Scientist: The target is a DUF3618 domain-containing protein from a Nocardioidaceae bacterium, possibly just one domain of it: MTDSVEAELRAQLRESSRKVREVVDSAKAAHQPGGLRSALREAVQRRETAQHQLDRHLRSHRATPRMGG

The starting binder is an antibody Fv: VH: QVQLQQPGAELVKPGASVKLSCKASGYTFTNEYINWVKQRPGQGLEWIGNIFPAVGSTHYNEKFKNKATLTVDTSSSTAYMQLSSLTSDDSAVYYCANQLDVPSYWGQGTLVTVSA VL: DIVMTQAAPSVPVTPGESVSISCRSSKSLLNSNGNTYLYWFLQRPGQSPQLLIYRVSNRFSGVPDRFSGSGSGTAFTLRISRVEAEDVGVYYCLQDVQDPFTFGAGTKLELK

Backbone model:
Amino acid sequence: MTDSVEAELRAQLRESSRKVREVVDSAKAAHQPGGLRSALREAVQRRETAQHQLDRHLRSHRATPRMGG
Amino acid sequence: QVQLQQPGAELVKPGASVKLSCKASGYTFTNEYINWVKQRPGQGLEWIGNIFPAVGSTHYNEKFKNKATLTVDTSSSTAYMQLSSLTSDDSAVYYCANQLDVPSYWGQGTLVTVSA
Amino acid sequence: DIVMTQAAPSVPVTPGESVSISCRSSKSLLNSNGNTYLYWFLQRPGQSPQLLIYRVSNRFSGVPDRFSGSGSGTAFTLRISRVEAEDVGVYYCLQDVQDPFTFGAGTKLELK
């Protein structure tokens, strides 16, 4: 179920999700959300990339048993 | 295509509460703020506040913090705004709009009418 | 709160003319990141607002190039060249550089 590639992809998803929360929390604390828009866009994009990579890996394991991704 | 669906109208009595919905589709709901905006008949636009669904973090215009409560249901991609202790001053169209960088797409608005 | 002022409540226009709509803010909309957070919206009769211009001068997707924005600091202008009948409605400026986000009172573009 969990291979080393899957484990790494899940770790990347967790870290990118943590970054999104950090940026959102900083925007609230600063009362200046405009100043953090670029940081938020980047963090969201990194999380989406990590999610896509994990989904692609999981689909290839379900559709065809293979080593690696 | 991004869509924000809102019910067209709500008729409510003074002193009651109403919960307005904004159902999102065509983008990743959890990754963008949902803003709420009030427009009284024939008047301009007032920002009420926003919520970031992935975290549940809210920002409110101080004018509305004792009037409006923003929540989300991420499983249904729906944002909610509850308006409490309604008066005739709350009669307005209420819009939702998504925003990651820019407030790009708006719902069609819900007309709330507060009438005895 | 940042006050956004649109001094003209309405602007009459003949189709084919060019017009400008002004917006002033009570504080600079420039953030320390170098961006200026000023937006323009159009609300056509019976419709929700639609985004035209973001960060002073960038046209949103699908917005015709006859719409342009300019300005800096506290003074901003939306220019509409060769106005068309479909451009009638109310134009609002918005700042979201700080809470609360605030709109101008609107400038109605009307056919003469």

How does it sit?

Colleague: All structures and outcomes here are computed, with each substitution's effect inferred from a predicted interface rather than measured. Numbering is sequential along each chain. H: and L: mark the binder's heavy and light chains, and unprefixed residues are the target's.

The heavy chain lies against two helices. H:Phe52 and H:Val55 cover the patch around Val20, Arg21 and Val24, while H:Tyr33, H:Phe52 and H:Leu100 meet Leu40. H:Asn31 hydrogen-bonds to Glu48, and H:Asp101 forms a salt bridge with Arg41. The light chain holds the turn from His31 to Gly34, and L:Asp96 pairs with Arg37. The best design so far is our reference.

Scientist: What happens to binding if we go with L:Q98N?

Colleague: It is predicted to stay roughly unchanged. This CDR-L3 glutamine rests against Gln32, whereas the shorter asparagine only grazes His31, Gln32 and Pro33. L:Asp96 also loses its packing against Arg37. Those contacts seem to count for little, and the reference stays.

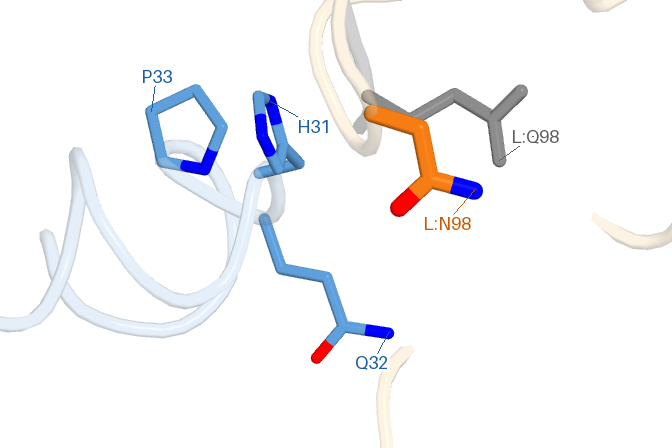
L:Q98N near His31, Gln32 and Pro33, with the old side chain gray, the new one orange and the target's residues blue. In every panel, a dashed line is a polar contact in that particular model; the text goes by what most predictions agree on, which may be fewer bonds.

Scientist: Classify the effect of L:D99Q on binding as increased, decreased or unchanged.

Colleague: Decreased, in the prediction. The CDR-L3 aspartate makes a backbone-to-backbone hydrogen bond with His31, but the glutamine variant has no reliable placement. Glutamine could offer the same backbone, so that contact doesn't explain the loss.

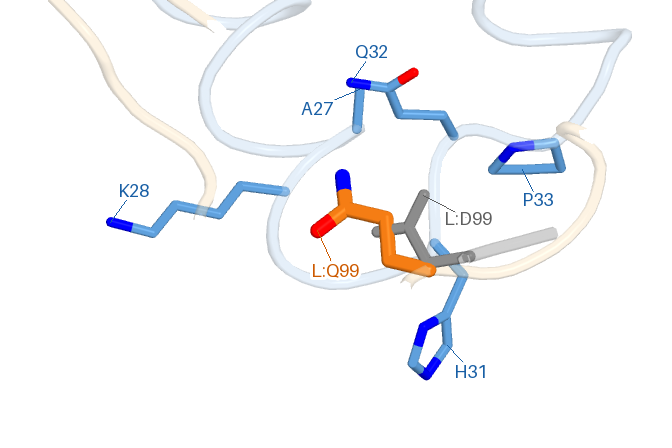
L:D99Q with Ala27, Lys28, His31, Gln32 and Pro33.

Scientist: What do H:V55I and L:N31T together do to affinity?

Colleague: They leave predicted affinity about where it is. The binder shifts, and H:Ile55 in CDR-H2 meets Ala27 and Pro33 instead of Arg21 and Val24. In CDR-L1, the asparagine's faint touch on Gly35 gives way to no consistent contact. Neither substitution is kept.

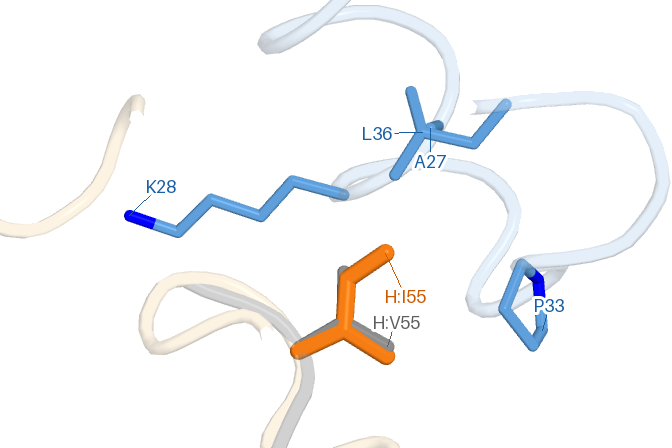
H:V55I with Ala27, Lys28, Pro33 and Leu36, the old binder laid onto the new pose.

Scientist: Suppose H:H59N were introduced. What would happen to binding?

Colleague: It is predicted to improve greatly, and this becomes the reference. The CDR-H2 histidine lies against Lys28 and hydrogen-bonds to its backbone, while asparagine hardly reaches it. L:Asp96 also loses its backbone hydrogen bond and packing with Arg37. Lost contacts don't explain a gain, though a smaller side chain may ease crowding.

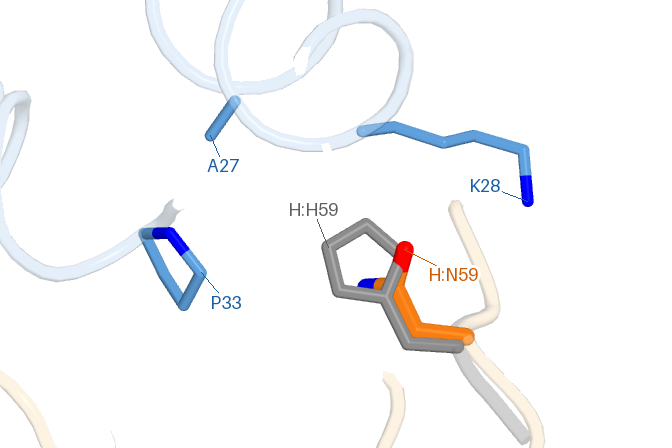
H:H59N with Ala27, Lys28 and Pro33.

Scientist: What if we go with H:V55F and L:Q98N?

Colleague: Predicted binding gets much weaker. The pose changes, with H:Phe55 against Ala27, Lys28 and Leu36 rather than Arg21 and Val24. L:Asn98 leaves Gln32 and just brushes Arg37. The displacement may be the cost, but neither substitution can be blamed alone.

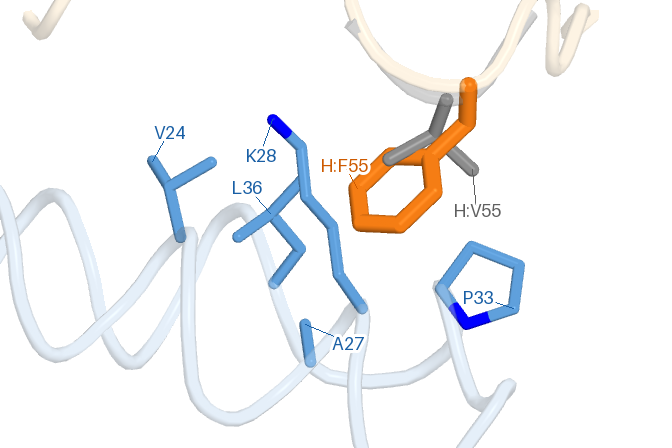
H:V55F with Val24, Ala27, Lys28, Pro33 and Leu36, the old binder laid onto the new pose.

Scientist: How would you classify L:V97S?

Colleague: Essentially unchanged in the prediction, so it isn't adopted here. Valine and serine both skim Gln32, Pro33 and Gly34, serine adds a light touch on His31, and L:Asp96 regains its backbone bond to Arg37. This CDR-L3 position apparently doesn't need a hydrophobic side chain.

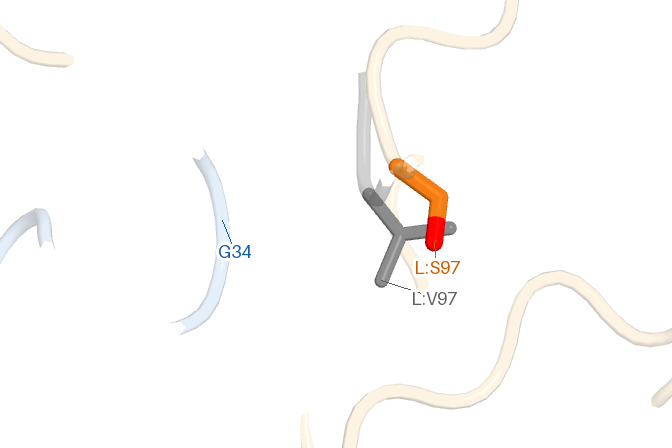
L:V97S beside Gly34.

Scientist: What do H:V55E and H:Q99T do to affinity?

Colleague: They sharply reduce predicted affinity. The valine lies on Arg21 and Val24, and the CDR-H3 glutamine grazes Arg37, but the variant finds no dependable pose. A carboxylate may suit Val24's nonpolar surface poorly, although the threonine could also be responsible.

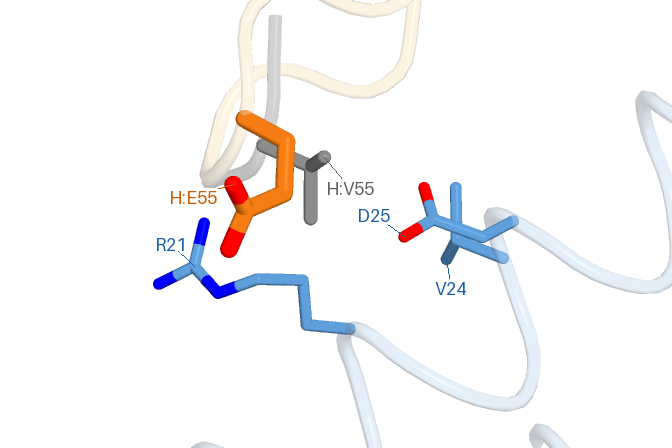
H:V55E with Arg21, Val24 and Asp25, the variant laid onto the earlier pose.

Scientist: Suppose L:Q98N went in alone, now that the reference has H:Asn59?

Colleague: Little change is expected. Again, close contact with Gln32 becomes a glancing one along the turn. So this substitution alone doesn't account for the large drop when paired with H:V55F.

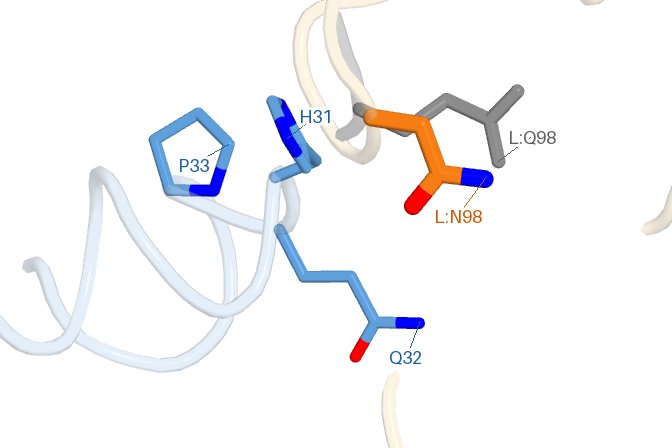
L:Q98N with His31, Gln32 and Pro33.

Scientist: What happens with H:Y33G?

Colleague: Modelled binding becomes far weaker. The CDR-H1 tyrosine presses against Leu40, and with glycine the complex can't be placed with confidence. Removing the ring probably uncovers hydrophobic surface and loosens the loop.

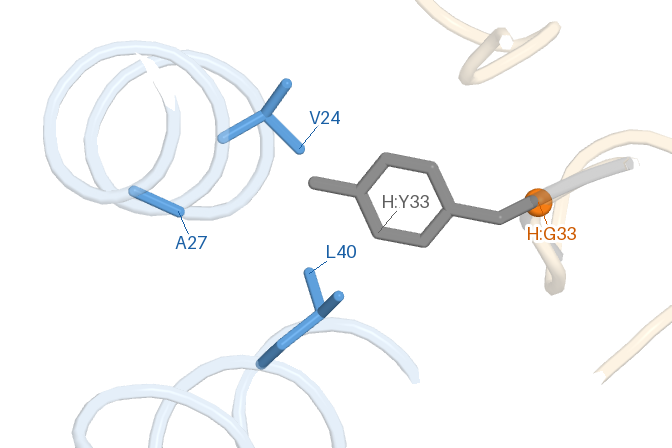
H:Y33G with Val24, Ala27 and Leu40, the variant laid onto the earlier pose.

Scientist: Is binding increased, decreased or unchanged by H:L100V?

Colleague: Greatly decreased, as computed. This CDR-H3 leucine spans Leu40, Arg41 and Val44, and the valine variant has no trustworthy pose. Valine is hydrophobic too, but is shorter and branches nearer the backbone, so reach and shape seem to matter.

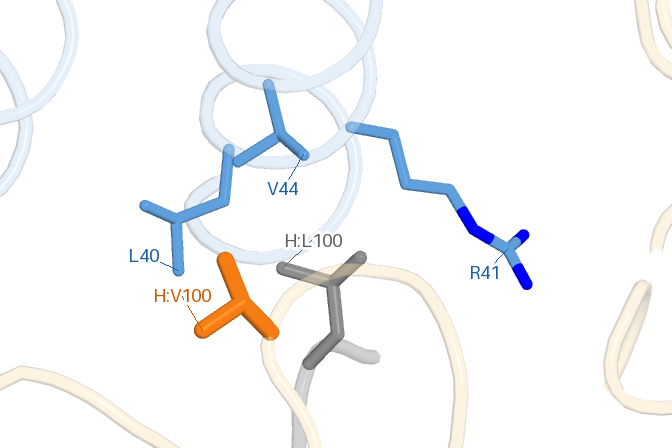
H:L100V with Leu40, Arg41 and Val44.

Scientist: What do L:Y37W and L:V97T do to affinity?

Colleague: They lower predicted affinity a great deal. The CDR-L1 tyrosine rests on Gly34 and hydrogen-bonds to its backbone. In the altered pose, tryptophan lies against Arg41, and L:Thr97 leaves the turn to graze Arg37. Losing the tyrosine's hydroxyl is a plausible cause, but it isn't isolated.

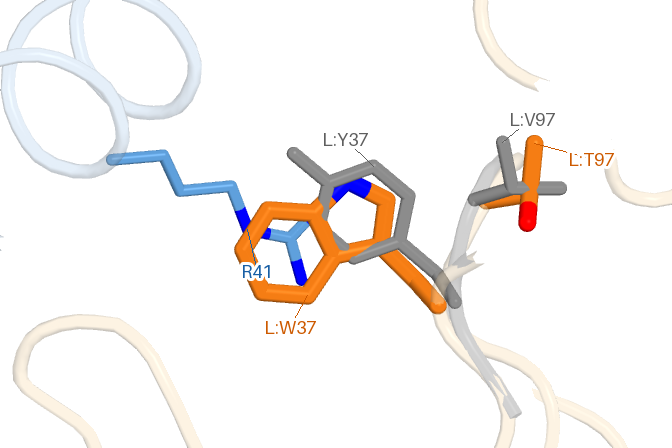
L:Y37W and L:V97T with Arg41, the old binder laid onto the new pose.

Scientist: Suppose H:N59L and H:L100G were introduced?

Colleague: Binding is expected to weaken. H:Leu59 touches Lys28 as faintly as asparagine does. H:Gly100 gives up Leu40, Arg41 and Val44 and only brushes Arg37, while L:Asp99 gains a hydrogen bond to His31. The missing leucine at H:100 is the likelier cause, though the contacts don't show why this pair suffers less than H:L100V.

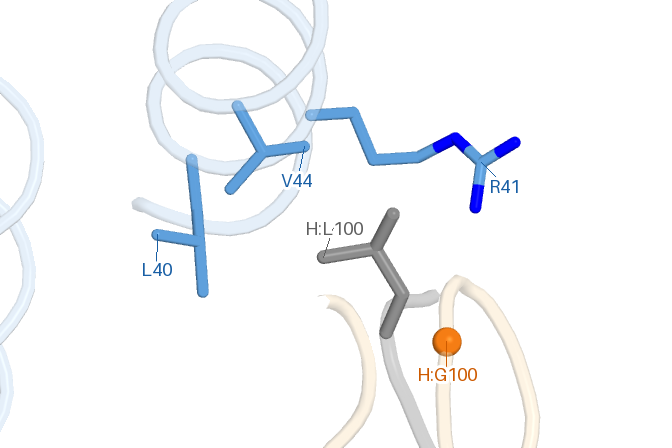
H:L100G with Leu40, Arg41 and Val44.

Scientist: What happens if we go with L:D99W?

Colleague: Predicted binding improves, making this the reference. Tryptophan keeps the aspartate's backbone bond and packing with His31, and also lies against Pro33 and hydrogen-bonds to Ala27's backbone. Elsewhere, H:Thr28 bonds to Glu48, and L:Tyr37 and L:Tyr39 engage Arg37. An indole offers a flat face for proline plus an NH donor, which may be why it helps where glutamine doesn't.

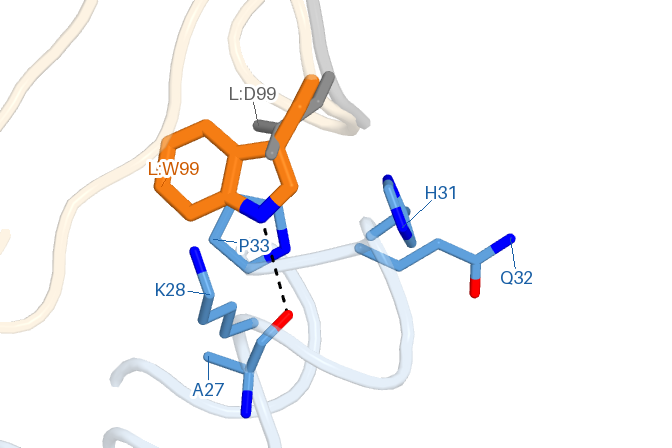
L:D99W with Ala27, Lys28, His31, Gln32 and Pro33.

Scientist: How would you classify H:Y33M with L:N33F?

Colleague: Strongly decreased, by prediction. Methionine keeps no stable target contact where tyrosine covers Leu40. In CDR-L1, phenylalanine settles against Gly35, while asparagine only skims Gly34 and Gly35. The loss fits a need for the ring at H:33, though either substitution may contribute.

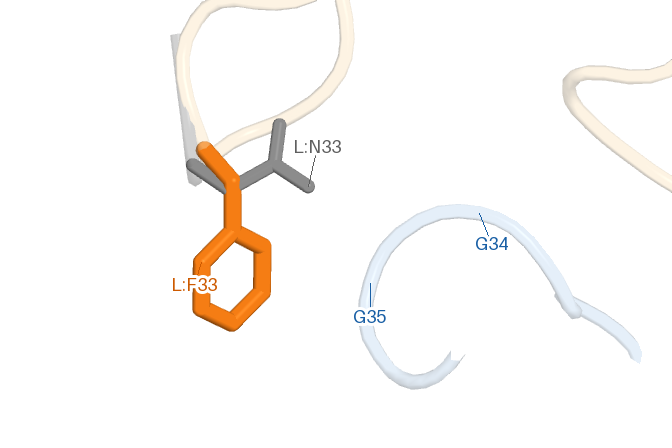
L:N33F with Gly34 and Gly35.

Scientist: What does H:F52I do to affinity?

Colleague: It cuts predicted affinity steeply. Isoleucine in CDR-H2 retains Val24 and Leu40 but misses Val20, and H:Asn31 loses its hydrogen bond and packing with Glu48. The broad ring seems necessary to bridge the helices fully.

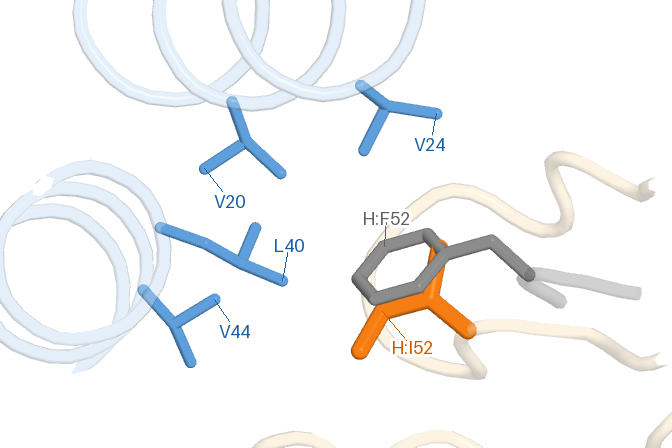
H:F52I with Val20, Val24, Leu40 and Val44.

Scientist: Suppose H:V55F and L:V97S went in together?

Colleague: Binding is predicted to improve, and both join the reference. H:Phe55 keeps Arg21 and Val24 and adds Val20, while L:Ser97 preserves the backbone bond that valine now makes with Gly34. L:Gln98 gains packing and a hydrogen bond with His31, but the recently gained contacts of H:Thr28, L:Tyr37 and L:Tyr39 disappear. Wider hydrophobic coverage may help, yet neither substitution is isolated on this reference. Since H:Phe55 fares badly alongside L:Q98N, its value appears to depend on context.

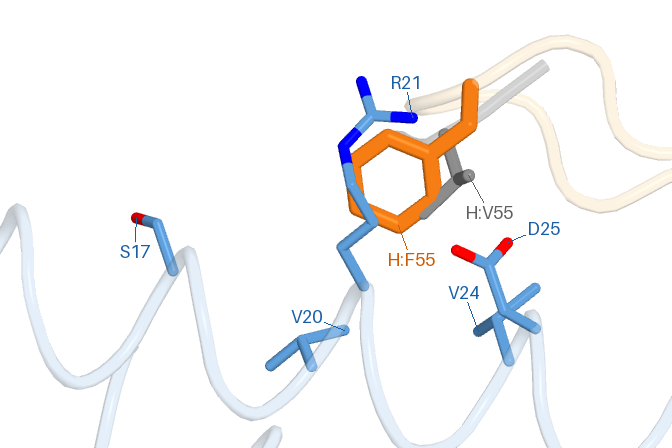
H:V55F with Ser17, Val20, Arg21, Val24 and Asp25.

Scientist: What happens with H:T58Q?

Colleague: Nothing much is predicted, and the reference stays. Both residues hydrogen-bond to Lys28 through the CDR-H2 backbone, which probably makes the side chain secondary.

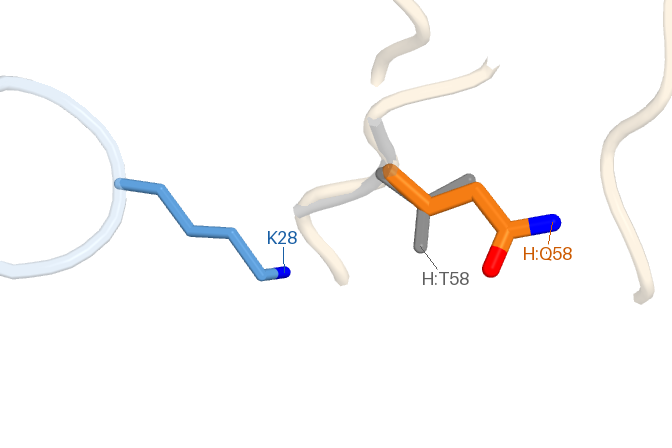
H:T58Q beside Lys28.

Scientist: Which design is best overall?

Colleague: The one carrying H:V55F, H:H59N, L:V97S and L:D99W. Its interface is confidently modelled, and its predicted binding is far better than the start's: VH: QVQLQQPGAELVKPGASVKLSCKASGYTFTNEYINWVKQRPGQGLEWIGNIFPAFGSTNYNEKFKNKATLTVDTSSSTAYMQLSSLTSDDSAVYYCANQLDVPSYWGQGTLVTVSA VL: DIVMTQAAPSVPVTPGESVSISCRSSKSLLNSNGNTYLYWFLQRPGQSPQLLIYRVSNRFSGVPDRFSGSGSGTAFTLRISRVEAEDVGVYYCLQDSQWPFTFGAGTKLELK

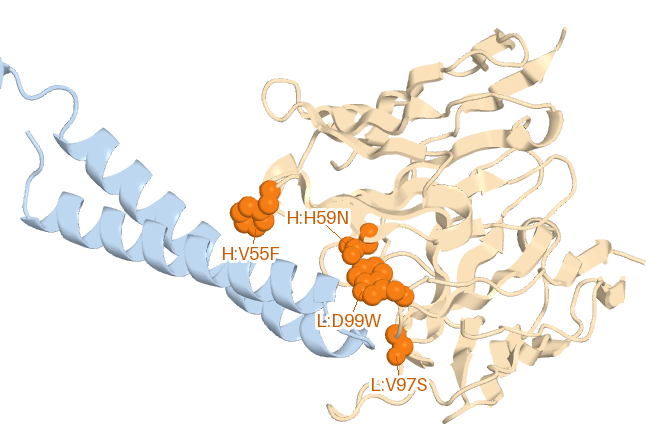
The whole final complex, with the target pale blue, the binder pale orange and the side chains that differ from the start as orange spheres.

Scientist: So what does this target want from a binder?

Colleague: The predictions favor large hydrophobic side chains over Val20, Val24, Leu40 and Val44: H:Tyr33, H:Phe52 and H:Leu100, joined in the right context by H:Phe55. At the turn, they favor L:Trp99 against Pro33 and Ala27's backbone, with L:Tyr37 bonding to Gly34. Near Lys28, they prefer asparagine to histidine at H:59. H:Asp101 with Arg41, L:Asp96 with Arg37 and H:Asn31 with Glu48 form the polar rim, though none is substituted directly.

H:58, L:97 and L:98 tolerate the polar replacements tried singly. The predictions argue against shrinking H:33, H:52 or H:100, and against glutamine at L:99. Glutamate at H:55 and tryptophan at L:37 also look best avoided, though that evidence comes only from paired substitutions.